The target is a metal-binding protein, or possibly one domain of it. Its site is a stretch of helix bearing exposed hydrophobic and charged side chains, bordered by loops and the N-terminal tail.

Target sequence: MEPDHGHEYFINRAIEMGAEDAKLLAPKDEVFTGSWVRLKCQFGCGGYGERLTCPPYSPTPQETRKVLDEYESGILVHFPSEENNLKELMADLEREAFLSGYYKSFALAAGPCNFCEECNLEECKHPHKARPSMEACGIDVYKTARNAGYHIEVVKNHKQSQDYFGLLLLE

Starting minibinder, 74 residues: NRMRRFRRLFIERYGERAFRYLLAFMIYEASGGEPVNPDDIDVEDDELLESLEQSEEFWRFVRRLFGDLLEEIQ

Modelled complex:
């Protein structure tokens, strides 16, 4: 099946939908995983064991590495602050890519899922938009973003904006 | 019926060509990965649509990507 649109189309779509920026990258070479990242989720994010999109339900760094190695192209999407529609934007991009012929497209979001007050661990109630974050999958987001040319600040306080990233795996 | 309502709402929201890509993927999966040209898909193929309507795998997949649309046909 030949896709209707090239990769540049989805870069433009991400920006049209509200992303600050989007860049093409090669997941197998330019997306980095780390076993240590799971430690951050266990002690830092508050979602461990409570969301289907978080560890231990999300893929391990090793499983994620194998997935990334199957993709030649992806789009790193940049958000300059915590926007309430980031998660839906990434899911919408995945859907549009699928409907254009990218049938193994898959989106990774940022932060723990928040579509439900309490996650139904037996069966997700919003499978069309709930997606794991890059970090929940064991991706080293800062290393990946810096390699792509972004300057990343460490958050100085709880109220300060920070950089968020999503990843659309295309093909 | 459910498939006819789904097709109508899907095409209204995403267009007929998008529906061809969905059907092409379902055929691709069923054939064990044989390439399918969406331009060869007849969106009114009653035999294909009836087969998909009877498939729990199809509706599970639809829920995973188009769950909001599926809620609208309730």
């Amino acid at each position: 099946m030949e896709p209707d649109h090239g990769h540049e189309y989805f870069i433009n779509r991400a920006i049209e939908m509200g992303a600050e920026d989007a860049k093409l990258l090669a997941p197998k070479d330019e997306v980095f995983t780390g076993s240590w990242v799971r430690l951050k989720c266990q002690f830092g994010c508050g979602g461990y064991g409570e969301r289907l999109t978080c560890p231990p339900y999300s893929p391990t760094p090793q499983e994620t590495r194998k997935v990334l190695d199957e993709y030649e192209s992806g789009i790193l999407v940049h958000f300059p602050s915590e926007e309430n529609n980031l998660k839906e934007l990434m899911a919408d991009l995945e859907r549009e890519a699928f409907l254009s012929g990218y049938y193994k497209s898959f989106a990774l979001a940022a932060g723990p899922c928040n579509f439900c007050e309490e996650c139904n661990l037996e069966e997700c109630k919003h499978p069309h938009k709930a997606r794991p974050s890059m970090e929940a999958c064991g991706i080293d987001v800062y290393k990946t973003a810096r390699n792509a040319g972004y300057h990343i600040e460490v958050v100085k306080n709880h109220k300060q904006s920070q950089d968020y990233f999503g990843l659309l795996l295309l093909e | 019926n459910r498939m006819r309502r789904f097709r109508r709402l899907f095409i209204e929201r995403y267009g007929e060509r998008a529906f061809r890509y969905l059907l092409a993927f379902m055929i691709y999966e069923a054939s064990g990965g044989e390439p399918v040209n969406p331009d060869d898909i007849d969106v009114e193929d009653d035999e294909l649509l009836e087969s998909l309507e009877q498939s729990e795998e199809f509706w599970r997949f639809v829920r995973r990507l188009f769950g909001d649309l599926l809620e609208e046909i309730q």

All structures and outcomes here are computed rather than measured, and each gain or loss comes from how a structure prediction model scores that variant's interface. At the start, binder helices 1, 2 and 4 gather around target F98 and L99. Each variant is compared with the parent sequence, meaning the best design so far.

What does F66Y do in binder helix 4? It scores below the parent sequence. F66 rests against target R95, F98 and L99, whereas the tyrosine variant cannot be placed with confidence. There may be no room for a hydroxyl at the tip of this rigid ring.

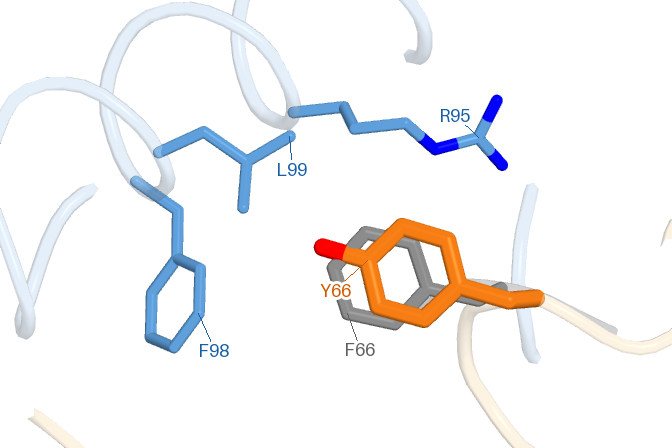
F66Y beside target R95, F98 and L99, with the old side chain gray, the new one orange and target residues blue. In every panel, a dashed line is a polar contact in that particular model; only those that persist from model to model count as bonds in the text.

How does F25M fare in helix 2? It is a poorer predicted binder. F25 lies against target F98 and Y103, and methionine leaves the binding mode uncertain. A flat ring probably matches these two aromatics better than a flexible chain does.

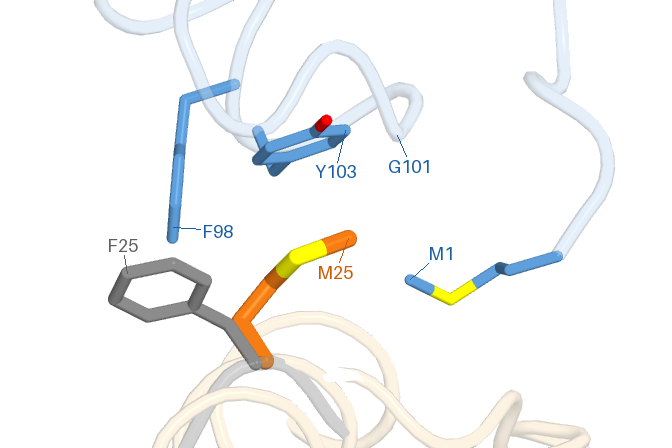
F25M with target M1, F98, G101 and Y103.

What happens when R63H and L65V are made together in helix 4? The pair is expected to hurt. H63 still touches target P127 but lacks arginine's salt bridge to E123 and its hydrogen bond to the C124 backbone. V65 keeps a backbone hydrogen bond to target R95 but no longer reaches E94 or F98. Contacts also change in helices 1 and 2, and neither substitution can be blamed alone.

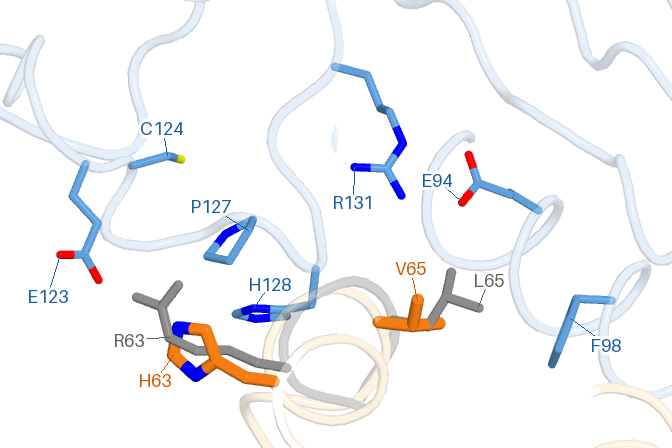
R63H and L65V among target residues including E94, F98, E123, C124 and P127.

What is the effect of Y21A in helix 2? The variant is inferior by the score. Y21 fits against target D4, L99, S100 and G101, hydrogen bonding to the D4 side chain and the backbones of E2, D4 and S100. Alanine holds no consistent contact, so it seems too small to bridge the target's tail and the end of its helix.

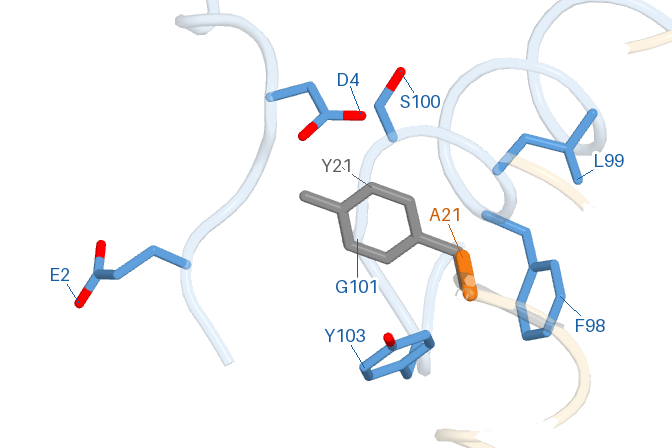
Y21A with target residues including E2, D4, L99, S100 and G101.

Where does L22N, one position along, leave the design? It scores far below the parent sequence. L22 leans on target F98, and with asparagine no reliable complex emerges. A polar amide may be costly to bury here, whether against the target or within the binder's own fold.

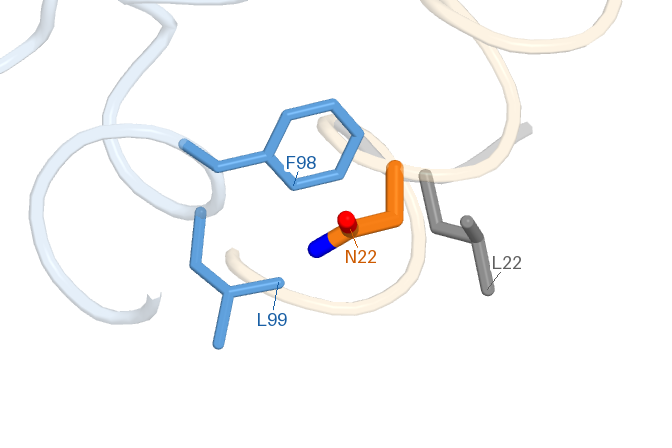
L22N near target F98 and L99, with the variant laid onto the earlier design's pose.

How does A18L in helix 2 compare? It is a much poorer predicted binder. The methyl group of A18 sits against target L99, while the leucine variant has no dependable placement. Alanine probably allows a close approach that a larger side chain obstructs.

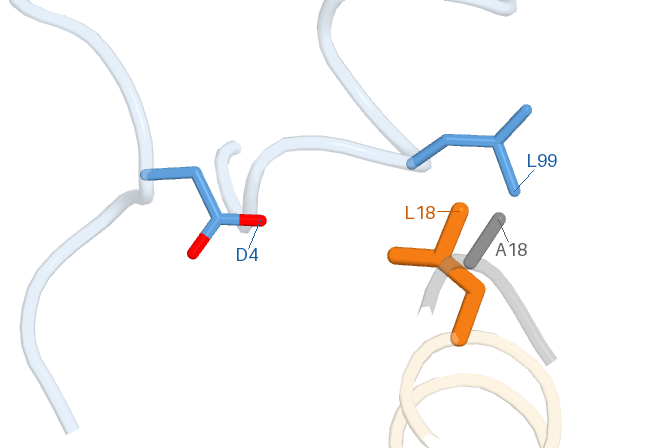
A18L next to target D4 and L99.

What comes of F66Q in helix 4? The score is essentially unchanged, and the parent sequence stays. Glutamine keeps the contact with target R95 but gives up F98 and L99, while binder R64 picks up target P127. The contacts do not explain why the losses cost so little. Still, the result suggests that tyrosine's difficulty here comes from shape more than polarity.

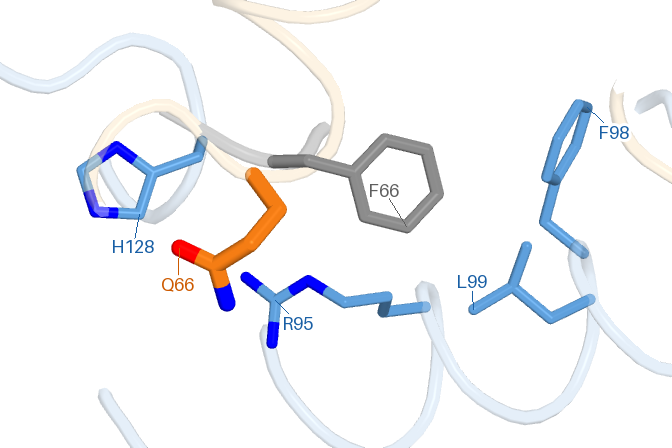
F66Q with target R95, F98, L99 and H128.

What about A18V in helix 2 combined with R63Y in helix 4? Together they are expected to hurt badly. The predicted complex is too uncertain to show what replaces A18's contact with target L99 or R63's links to target E123, C124 and P127. Crowding at position 18 would agree with A18L, but tyrosine also removes a salt-bridging charge, and the effects cannot be separated.

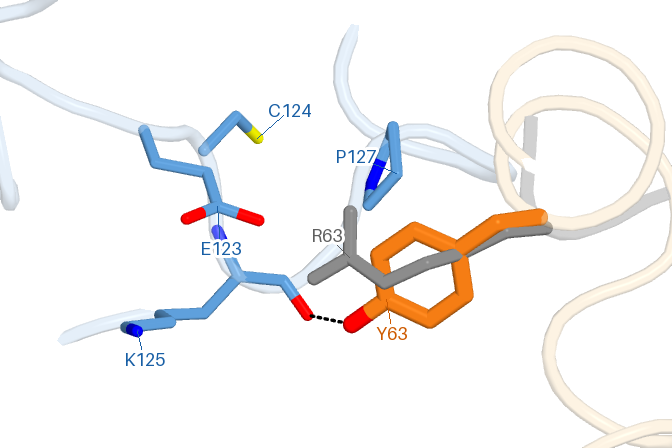
R63Y beside target E123, C124, K125 and P127.

How does the design respond to Y21W in helix 2? The variant scores above the parent sequence and takes its place. Tryptophan gives up tyrosine's hydrogen bonds to the target backbone but keeps one to target D4. It covers the same target residues and extends over M1, E2 and P3. The broader ring plausibly gains by gathering more of the tail while still offering a hydrogen bond donor.

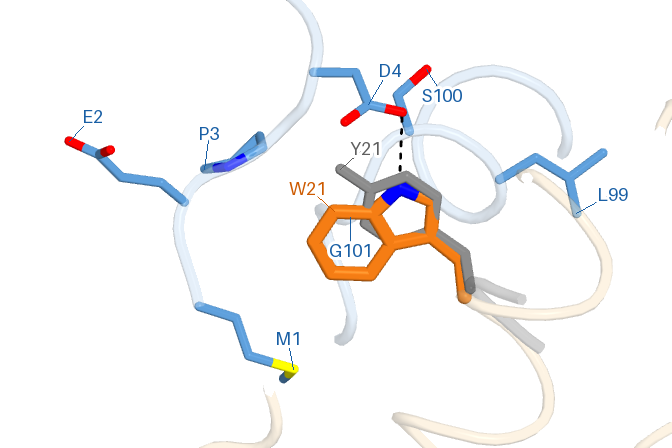
Y21W with target M1 to D4 and L99 to G101.

What does R17N do, a turn earlier in helix 2? It makes a poorer predicted binder. R17 lies along target D4 and forms a salt bridge with it, whereas asparagine manages only a hydrogen bond. The acidic tail appears to prefer a long, positively charged partner.

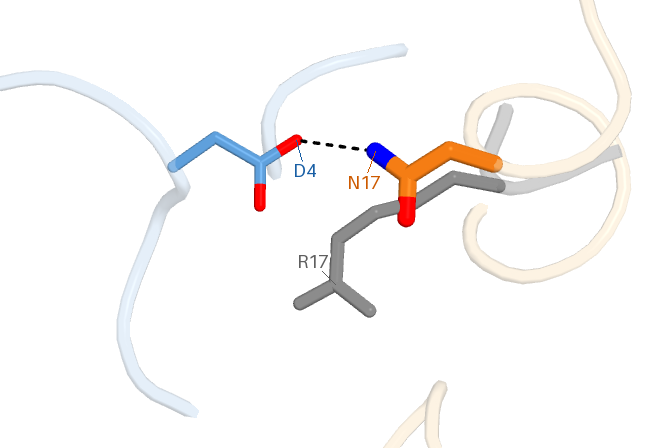
R17N beside target D4.

How does F10Y fare in helix 1? It is superior by the score and is carried forward. Either ring touches target L99, and the hydroxyl gains no target partner of its own. Elsewhere, binder Y14 gains a hydrogen bond and binder D68 a salt bridge, both to target R95. Binder W21 trades its contact with target L99 for a hydrogen bond to the S100 backbone. The benefit may therefore be indirect.

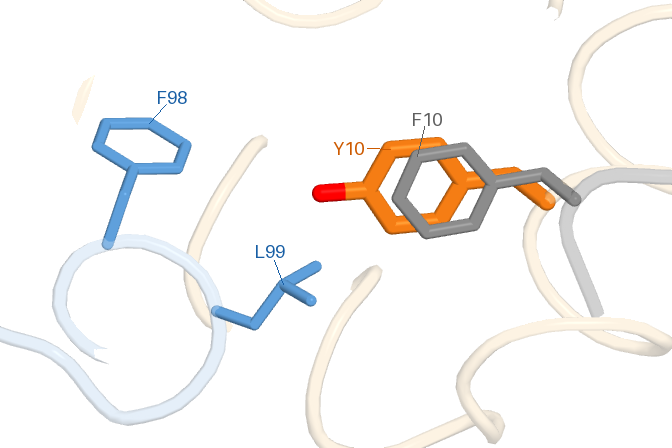
F10Y near target F98 and L99.

What follows from reversing that substitution with Y10F while adding L65E in helix 4? The result is a better predicted binder and becomes the parent sequence. F10 still touches target L99. E65 loses leucine's packing against target E94 and F98, keeps the backbone hydrogen bond to R95 and forms a salt bridge with R131, which may outweigh the repulsion from nearby E94. Binder W21 also gains contacts with target L99 and Y103. Only L65E distinguishes this variant from the lower-scoring Y21W design, so glutamate earns credit for that difference, though the reversal's own effect alongside E65 is unknown.

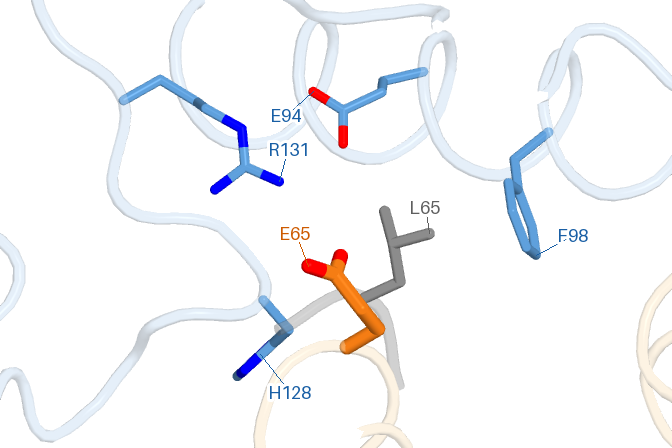
L65E with target E94, F98, H128 and R131.

What is the effect of A24K in helix 2? It is expected to hurt. A24 only grazes target Y103, and lysine finds no lasting partner. Binder W21 and F25 both lose their backbone hydrogen bonds to Y103, suggesting that the long side chain disturbs how this target ring settles against the helix.

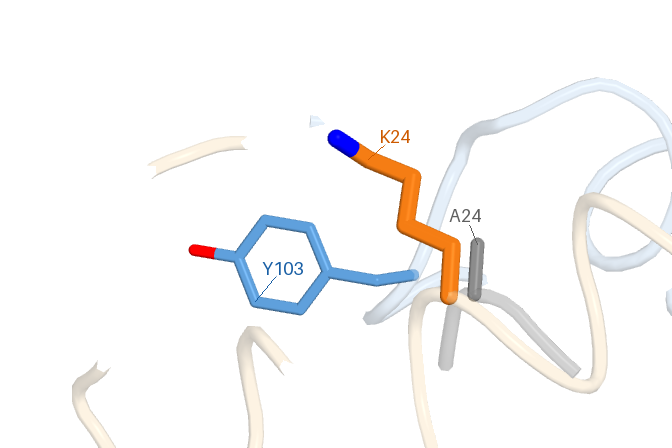
A24K next to target Y103.

How does L22E in helix 2 turn out? It is far inferior by the score. L22 now only brushes target F98 and L99, yet glutamate leaves the binder without a trustworthy docking position. Together with L22N, this suggests that the position needs to be hydrophobic, perhaps to support the binder's fold.

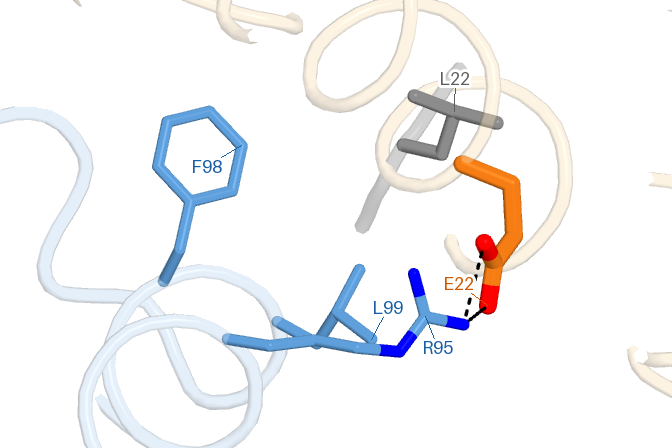
L22E near target R95, F98 and L99.

What happens with E65Y in helix 4? The variant scores far below the parent sequence. Tyrosine loses the salt bridge to target R131 and the backbone hydrogen bond to target R95, making only glancing contact. Binder R13 also comes near the like-charged R95. A bulky neutral ring seems ill suited to this charged patch.

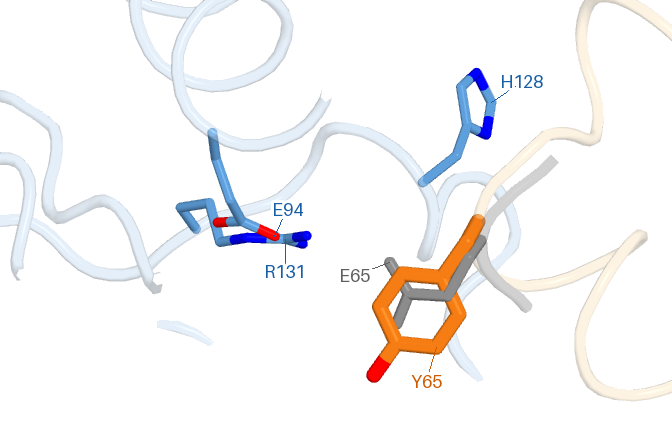
E65Y with target E94, H128 and R131.

Where does W21D in helix 2 leave the design? It is a much poorer predicted binder. W21 spans the target's tail, L99 to G101 and Y103, whereas aspartate yields no convincing arrangement. It removes the broad ring and would probably put a negative charge close to target E2 and D4.

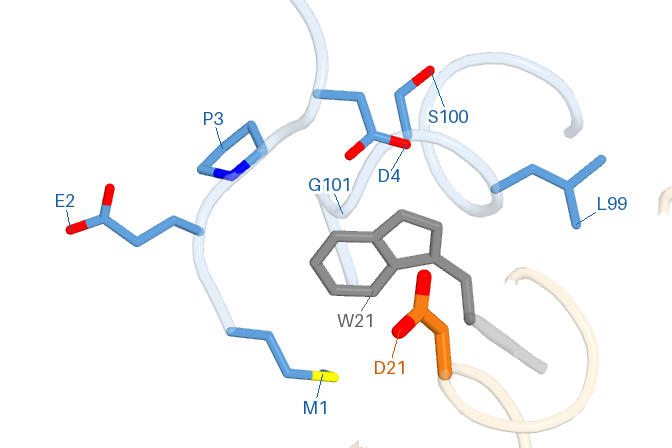
W21D with target M1 to D4 and L99 to G101.

How does E65M in helix 4 compare? It is inferior by the score. Methionine touches target F98, as leucine once did, but lacks glutamate's links to R131 and R95. Binder Y14 also loses its hydrogen bond to target R95, and binder D68 its salt bridge. Hydrophobic contact here appears to be worth less than that polar network.

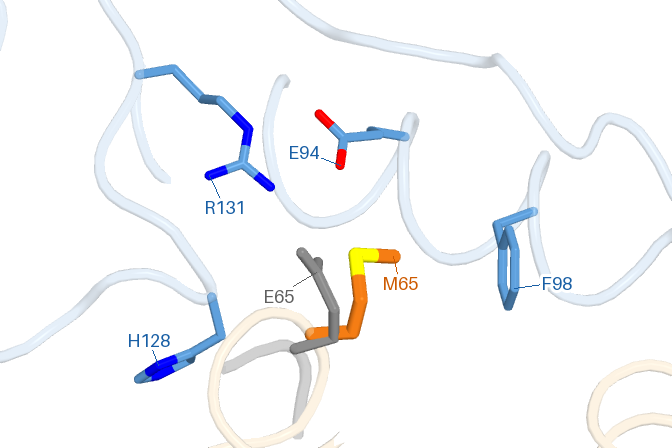
E65M beside target E94, F98, H128 and R131.

What does W21S do in helix 2? It scores below the parent sequence. The binder shifts, and in place of tryptophan's wide coverage, serine touches target G101 and hydrogen bonds to the F98 backbone. Other helix 2 residues gain contacts, while binder F10 parts from target L99 and Y14 no longer lies against target R95. The penalty is milder than for aspartate, possibly because serine is uncharged.

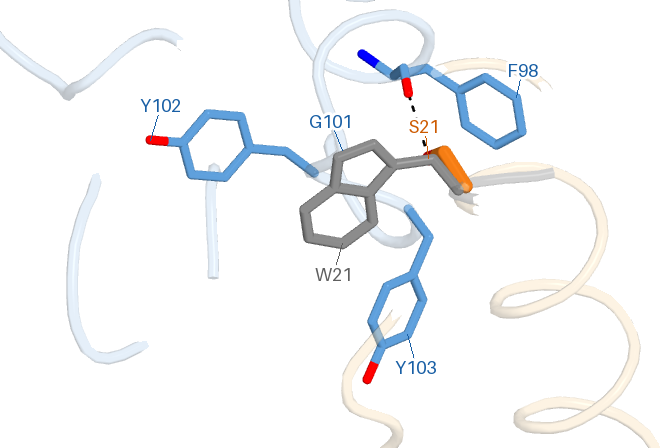
W21S with target F98, G101, Y102 and Y103, with the old binder laid onto the new pose.

The best design overall carries Y21W and L65E, with position 10 back to phenylalanine. It scores far above the starting design, and its interface is predicted with confidence.

Final sequence: NRMRRFRRLFIERYGERAFRWLLAFMIYEASGGEPVNPDDIDVEDDELLESLEQSEEFWRFVRREFGDLLEEIQ

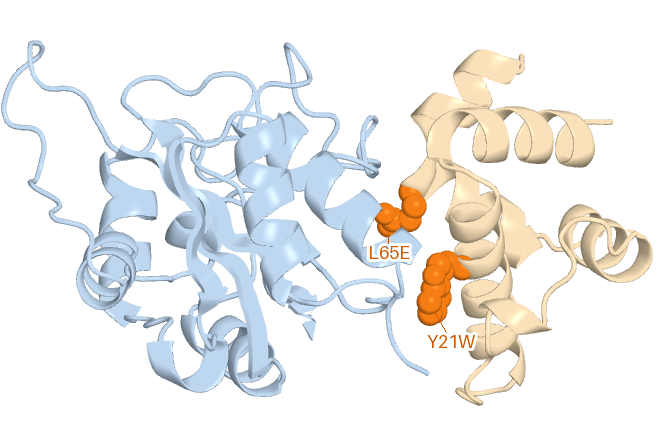
The whole final complex, with the target pale blue, the binder pale orange and the side chains that differ from the start as orange spheres.

The predictions favor a binder that surrounds target F98 and L99 with hydrophobic side chains, here F10, Y14, A18, F25, F61 and F66. Along helix 2, they favor a small residue at 18, leucine at 22 and an aromatic ring at 25, which joins binder Y28 against target Y103. Position 21 does best with tryptophan, whose broad ring and hydrogen bond donor engage the target's tail. Position 66 is more forgiving, accepting glutamine though not tyrosine.

Around this center, the predictions favor complementary charges: binder R17 with target D4, binder E65 with target R131, and binder D68 with target R95. They disfavor extra bulk at binder position 18, lysine at 24, polar residues at 22, small or acidic residues at 21, and neutral replacements for the charges at 17 and 65.